Side-chain substitutions in an antibody Fv against PqqD

The starting design is an antibody Fv directed at pyrroloquinoline quinone biosynthesis protein PqqD from the FCB group. All structures and binding outcomes here are computed predictions, not experimental measurements.

Target sequence: MEKLEYAKGVVFRREPAGGILFNIDTGDLQVTEGVAFGICDMIDSGKNRAEILSELKKHYPEEQGLEQDLDDFIKELKEKGALV

Starting design: VH: EVKLVESGGGLVKPGGSLKLSCAASGFSLDWYAMSWIRQTPEKRLEWVATIGPLDGGTYYPDSVKGRFTISKDNARNTLYLQMSSLRSGDTALYYCTRGFNISKGMDVWGQGTTVTVSS VL: DVLMTQTPLSLPVSLGDQASISCRSSQSLLFFGTINLLEWYLQKPGQSPKLLIYKASNRASGVPDRFSGSGSGTDFTLKISRVEAEDLGVYYCFQGLHYPATFGSGTKLEIK

Predicted starting complex, target first:
Amino acid sequence: MEKLEYAKGVVFRREPAGGILFNIDTGDLQVTEGVAFGICDMIDSGKNRAEILSELKKHYPEEQGLEQDLDDFIKELKEKGALV
Amino acid sequence: EVKLVESGGGLVKPGGSLKLSCAASGFSLDWYAMSWIRQTPEKRLEWVATIGPLDGGTYYPDSVKGRFTISKDNARNTLYLQMSSLRSGDTALYYCTRGFNISKGMDVWGQGTTVTVSS
Amino acid sequence: DVLMTQTPLSLPVSLGDQASISCRSSQSLLFFGTINLLEWYLQKPGQSPKLLIYKASNRASGVPDRFSGSGSGTDFTLKISRVEAEDLGVYYCFQGLHYPATFGSGTKLEIK
């Protein structure tokens, strides 16, 4: 199971309406809401990819392509330097 | 398929209470900020309450703080607004909304439910 | 409270005209100095408000490209390049960065 961790200097912070990923070294800011917020919050709480996918399937049991969507989002975060 | 449906509006006397419901379908409301917005008879839009995603806090303007309570029931995928000590100024069409300002705004609105406060 | 001032309050147009609506906030709407948290909503007659623009300039899903938002800080503009009959209604700007969240008073777009 792939372990997911935020890169050094990247902080996830809940805001009243969602969450932000903030890189304290570069000043880069990414706002998260909805499913993206949920994924980022689960990463912040220490869940691995398999655990996150399981939670997504509970909330969206009818949706096809959740695994690909999750992997695409993880790839995006890694490319932006938010995940290691 | 994403949809919000409000209910529970009606006529109530000043000082009375009323509980509004908002049934969400097509998404899990627990991962979004959810809000109540009202439209007065003069057509002004007023923010009434927001509940944050997951175990997030609740937020109110001073005009309703202490009288209104926003809550959610994740098992029923339903948002609520408990209103008490109602005044004539609370007469409005009450909308349930998904989302709030920091990402993509309030991208889903219900049809609204009317609350009329009159003696 | 952040005051959201819209001008004009009423905007009569002919179909096909360009229309421009202004929203000024009494405080800056920049979040972390980079994101303008200003939204535009359209309420057509008999309907619920619908999101048009978020973060000052991003069109919501399904919104035609004749709508554009611009501005930064305290001064924002919504433009409609060629008004169509379906664009008629009341436009509201909104901020939720500063509590309490507040709407502008609305701009009614109507046929001249």

Residues are numbered sequentially along each chain, not by an antibody convention. Heavy W31 lies against the target's helices, touching V35, G38, L56 and H59, and forms a backbone hydrogen bond with target G34. Heavy A33, P53, F100 and I102 surround A17 in a target loop. Light F31, F32 and I35 cover a hydrophobic strand surface that includes target I20, F22 and L29. Each variant is compared with the working design, the best so far.

1. Heavy D55→S + light Y99→P comes out behind in the prediction. Heavy D55 in CDR-H2 forms a salt bridge with target R14, while light Y99 in CDR-L3 grazes target P16. Serine removes the charge and proline constrains the backbone, but the variant has no reliable pose to show which matters.

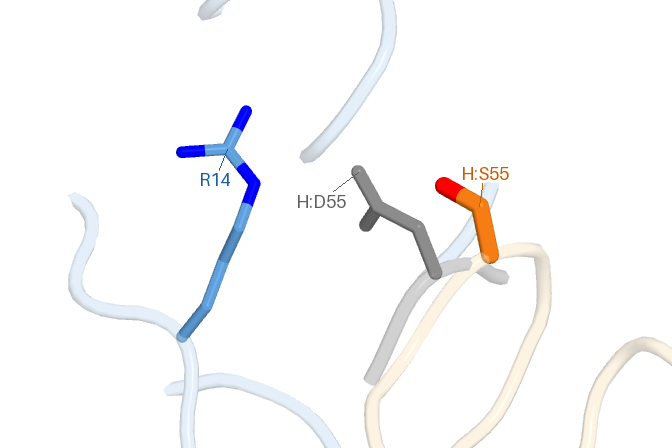
Heavy D55→S beside target R14, with the old side chain in gray, the new one in orange and target residues in blue. Here and below, any dashes link polar atoms that lie close in one sampled model; the text follows the consensus of the predictions, so the two can differ.

2. Heavy G52→L is predicted to be strongly deleterious. This CDR-H2 glycine just reaches target P16, and with leucine the complex cannot be modelled with confidence. There may be too little room for a side chain, or the loop may need glycine's backbone freedom.

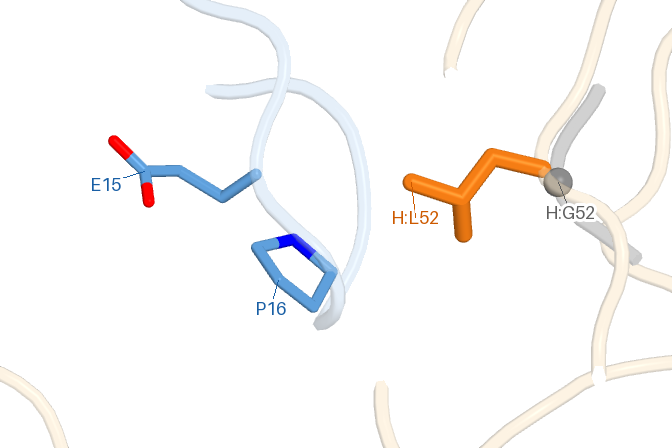
Heavy G52→L near target E15 and P16.

3. Light I35→Y improves predicted binding. In CDR-L1, isoleucine contacts only target L29. Tyrosine keeps that contact, extends to target V31 and hydrogen-bonds to the L29 backbone. A ring with a polar tip plausibly suits a strand offering both hydrophobic side chains and an accessible backbone. Light Y35 enters the working design.

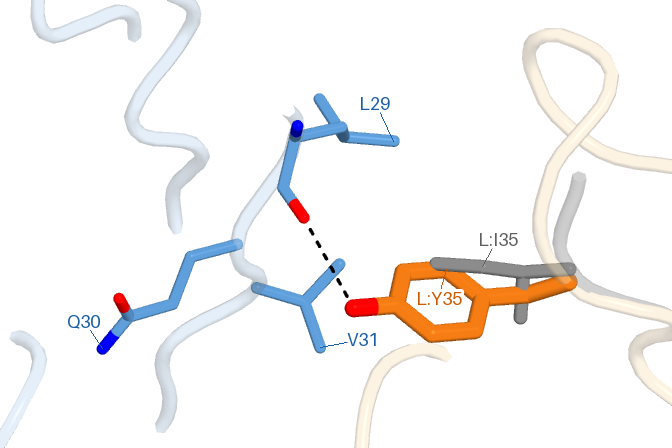
Light I35→Y with target L29, Q30 and V31.

4. Heavy K104→Y gives a predicted loss. The backbone of this CDR-H3 lysine hydrogen-bonds to target E33, whereas tyrosine merely rests against it. Heavy Y32 gains contact with E33 and heavy S103 a hydrogen bond, but heavy D107 now lies close to the same glutamate. The lost bond and a less favorable charge balance probably outweigh the additions.

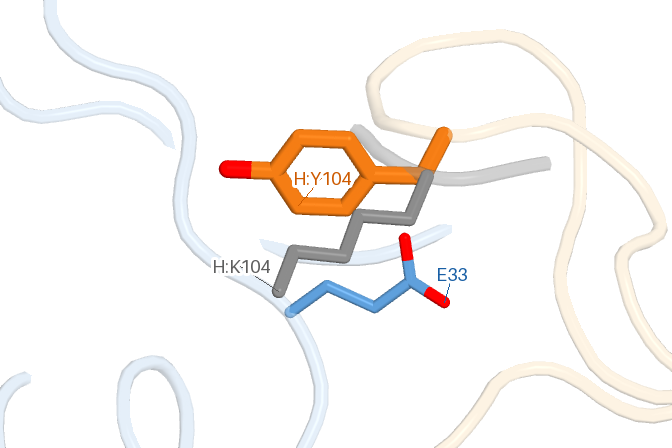
Heavy K104→Y beside target E33.

5. With heavy G52→N + heavy S103→D, predicted binding is reduced. Position 52 again acquires a side chain near target P16, and an acid replaces the serine lying against target E33. Crowding and charge repulsion are both plausible, although the placement is too uncertain to confirm either.

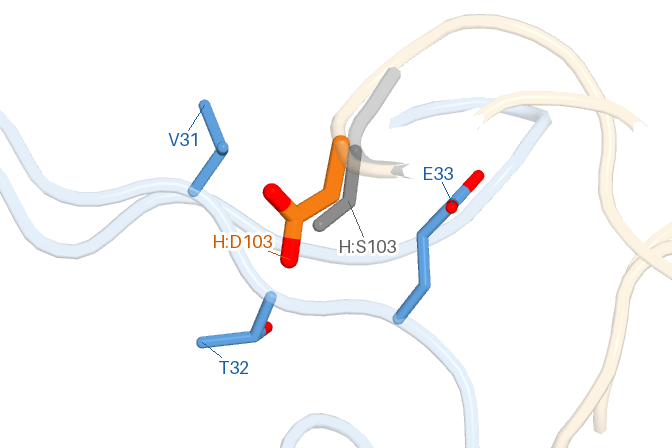
Heavy S103→D with target V31, T32 and E33.

6. Heavy S28→N + heavy K104→T is predicted to be deleterious. The serine in CDR-H1 touches target H59, and the lysine supplies the backbone bond to target E33. No dependable pose emerges, so the loss cannot be assigned to either site.

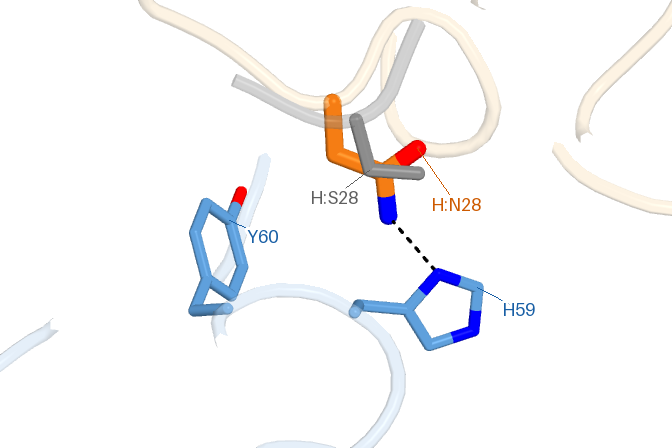
Heavy S28→N near target H59 and Y60.

7. Heavy L54→G + heavy K104→P falls far behind in the prediction, and its binding geometry is unresolved. Glycine removes a CDR-H2 side chain that contacts target R14, F37 and D41. Proline has no amide hydrogen to donate and could disrupt the backbone bond to target E33, though its effect is not isolated.

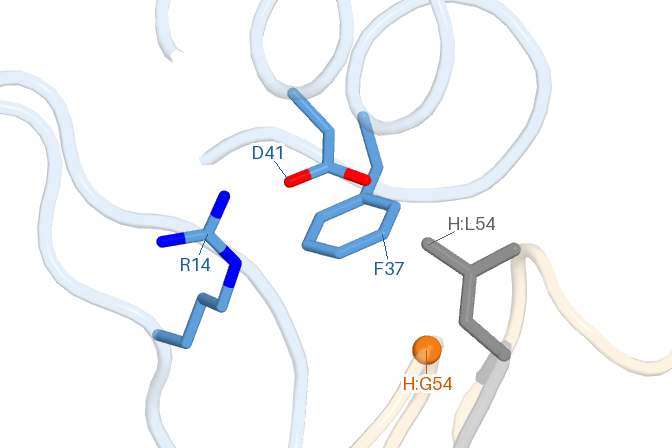
Heavy L54→G with target R14, F37 and D41.

8. Heavy Y32→Q + light F31→M brings a large predicted loss. The original rings lie against target G34 and I20, respectively. Flexible side chains may fit these surfaces less well than flat rings, but the model yields no trustworthy arrangement to inspect.

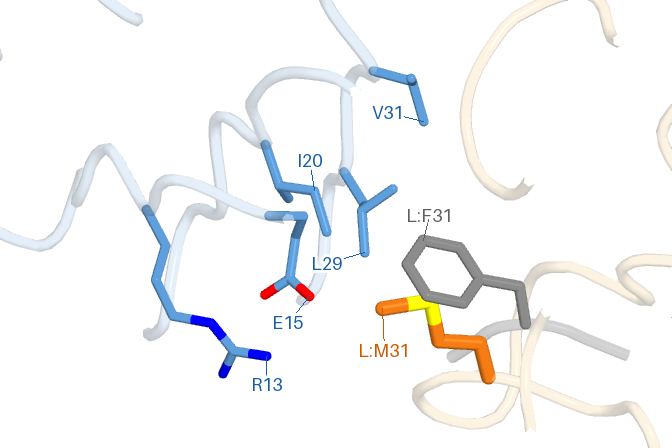
Light F31→M with target R13, E15, I20, L29 and V31.

9. Heavy N101→Y + light Y99→M comes out ahead in the prediction. The CDR-H3 asparagine only skims target A17, while tyrosine packs against both P16 and A17. Light position 99 stays marginal to target P16. Better coverage of this nonpolar loop tip is a likely explanation, though the substitutions are not tested separately. Both are carried forward.

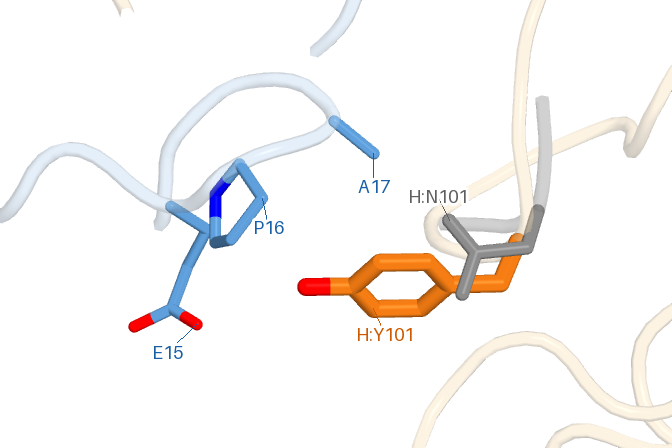
Heavy N101→Y with target E15, P16 and A17.

10. Light Y35→R sharply reduces predicted binding. Arginine preserves the contacts with target L29 and V31, including the bond to the L29 backbone. Elsewhere, heavy P53 leaves target A17, heavy Y101 leaves P16 and light T34 leaves L29. The contacts alone do not explain so large a loss; placing a charge on a hydrophobic surface may be costly.

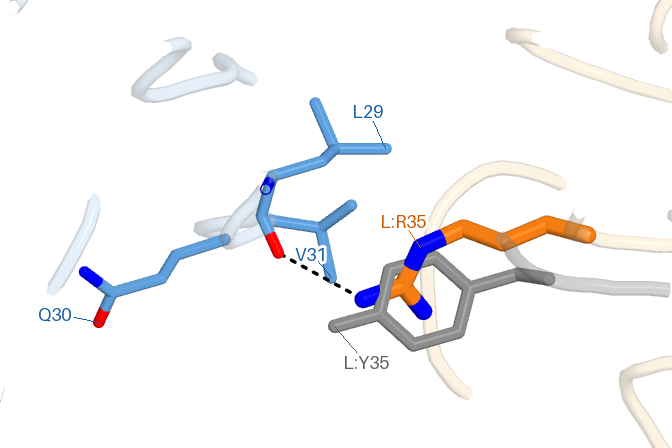
Light Y35→R with target L29, Q30 and V31.

11. Heavy I102→F + light Y35→I is a predicted loss. Phenylalanine adds target G19 and I20 to the isoleucine's contacts with E15, A17, G18 and V31. Light I35, however, gives up target V31 and the bond to the L29 backbone. Heavy S28 also loses a hydrogen bond to target Y60, heavy Y101 its contact with P16, and light T34 its contact with L29. Undoing the substitution of variant 3 probably contributes, leaving the merit of phenylalanine unknown.

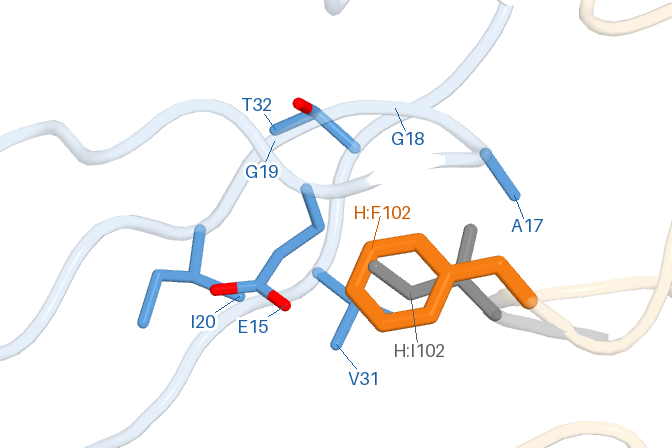
Heavy I102→F with target E15, A17, G18, G19, I20, V31 and T32.

12. Heavy D30→L is predicted to be beneficial. The CDR-H1 aspartate has no stable target contact, whereas leucine settles against target H59, presumably offering the ring a better nonpolar partner. Heavy S28 gains packing on target Y60, and light F31 on V31. The gain comes despite heavy W31, P53 and Y101 losing contact with target L56, A17 and P16, respectively. The working design takes up heavy L30.

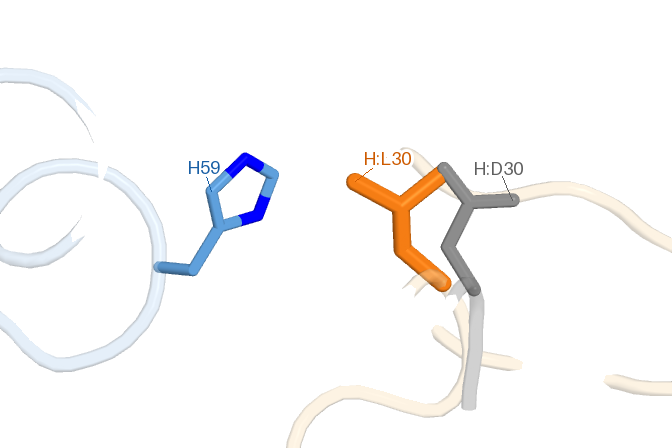
Heavy D30→L beside target H59.

13. Heavy Y32→T + heavy K104→L comes out far behind in the prediction. Threonine hardly reaches target G34, which the tyrosine covers. Leucine retains the backbone bond to target E33 and packs against it, so that bond alone is not sufficient. Heavy W31 regains target L56, but heavy I102 loses G18 and light F31 loses I20 and L29. Removing the ring, the positive charge or both may shift the whole Fv.

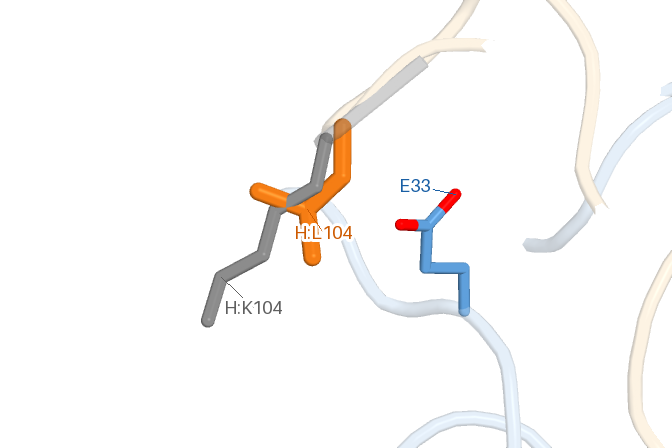
Heavy K104→L beside target E33.

14. For heavy G99→D + light F31→I, predicted binding is greatly reduced, and the variant cannot be placed reliably. The CDR-H3 glycine lies at the edge of target E33, where an acid could be repelled. Isoleucine also replaces a ring spanning target I20, L29 and V31. Either change could be responsible.

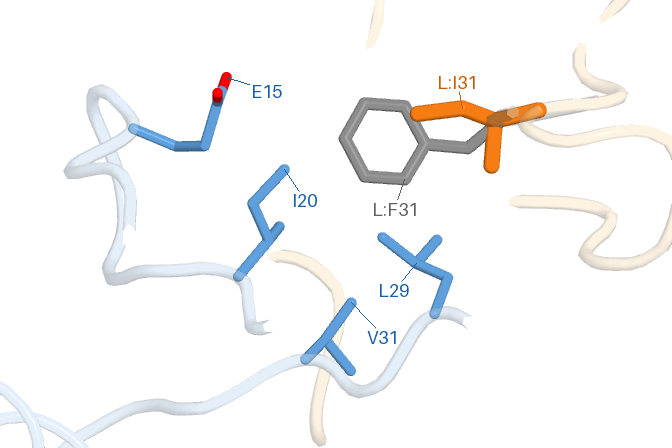
Light F31→I, with the variant laid onto the earlier design's pose, near target E15, I20, L29 and V31.

15. Heavy L54→G + light F32→Y yields a predicted gain. In the working design light F32 touches only target L29, while tyrosine covers I20, F22 and L29. Glycine gives up target R14 and D41 and keeps only a faint contact with F37. Heavy W31 picks up target F37 and L56, and heavy Y32 picks up E33. Heavy W31 loses target Y60, light F31 loses V31, and the salt bridge from heavy D55 to R14 disappears. Broader aromatic packing may compensate, but neither substitution can be credited alone. Both are kept, and the tolerance of heavy G54 here points to proline as the likelier cause in variant 7.

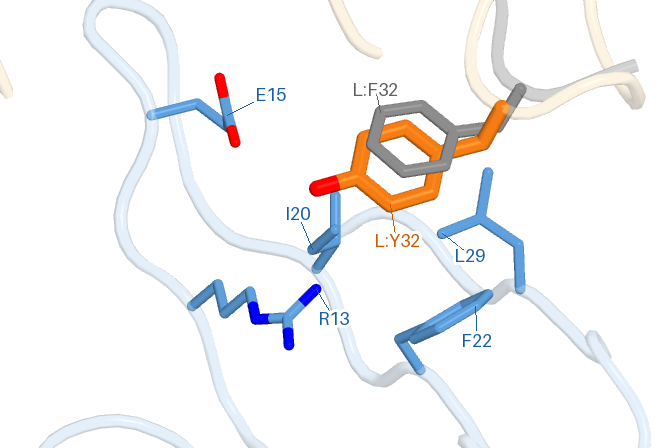
Light F32→Y with target R13, E15, I20, F22 and L29.

The best design combines heavy D30→L + L54→G + N101→Y with light F32→Y + I35→Y + Y99→M. It comes out far ahead of the start in the prediction, and its interface is modelled with confidence.

Final design: VH: EVKLVESGGGLVKPGGSLKLSCAASGFSLLWYAMSWIRQTPEKRLEWVATIGPGDGGTYYPDSVKGRFTISKDNARNTLYLQMSSLRSGDTALYYCTRGFYISKGMDVWGQGTTVTVSS VL: DVLMTQTPLSLPVSLGDQASISCRSSQSLLFYGTYNLLEWYLQKPGQSPKLLIYKASNRASGVPDRFSGSGSGTDFTLKISRVEAEDLGVYYCFQGLHMPATFGSGTKLEIK

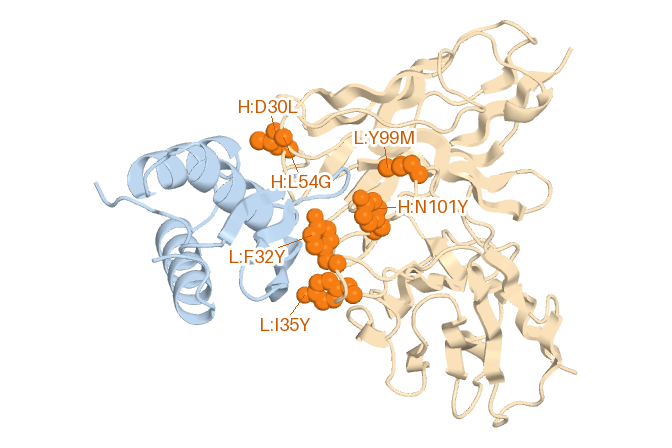
The whole final complex, with the target in pale blue, the binder in pale orange and side chains that differ from the start as orange spheres.

The predictions favor aromatic and hydrophobic coverage of three target surfaces. On the helices, the large ring of heavy W31 spans target V35, F37, G38, M42, E55, L56 and H59, flanked by nonpolar heavy L30 at H59 and aromatic heavy Y32 at G34. The target loop at P16 and A17 is enclosed by heavy A33, P53, Y59, F100, Y101 and I102, with light M99 alongside. The strand surface of target I20, F22, L29 and V31 favors rings at light 31, 32 and 35. Tyrosine is the best residue tried at light 35, although its hydrogen bond is not evident in the final model.

Near target E33, the predictions favor keeping heavy K104, with its positive charge and backbone hydrogen bond, and adding no acids. They disfavor leucine in place of heavy G52 and arginine at light 35. Replacing the rings of heavy Y32 or light F31 also looks risky, though that evidence, like the evidence against added acids, comes from paired substitutions. The bulk of heavy L54 and the salt bridge to target R14 appear dispensable in the final design.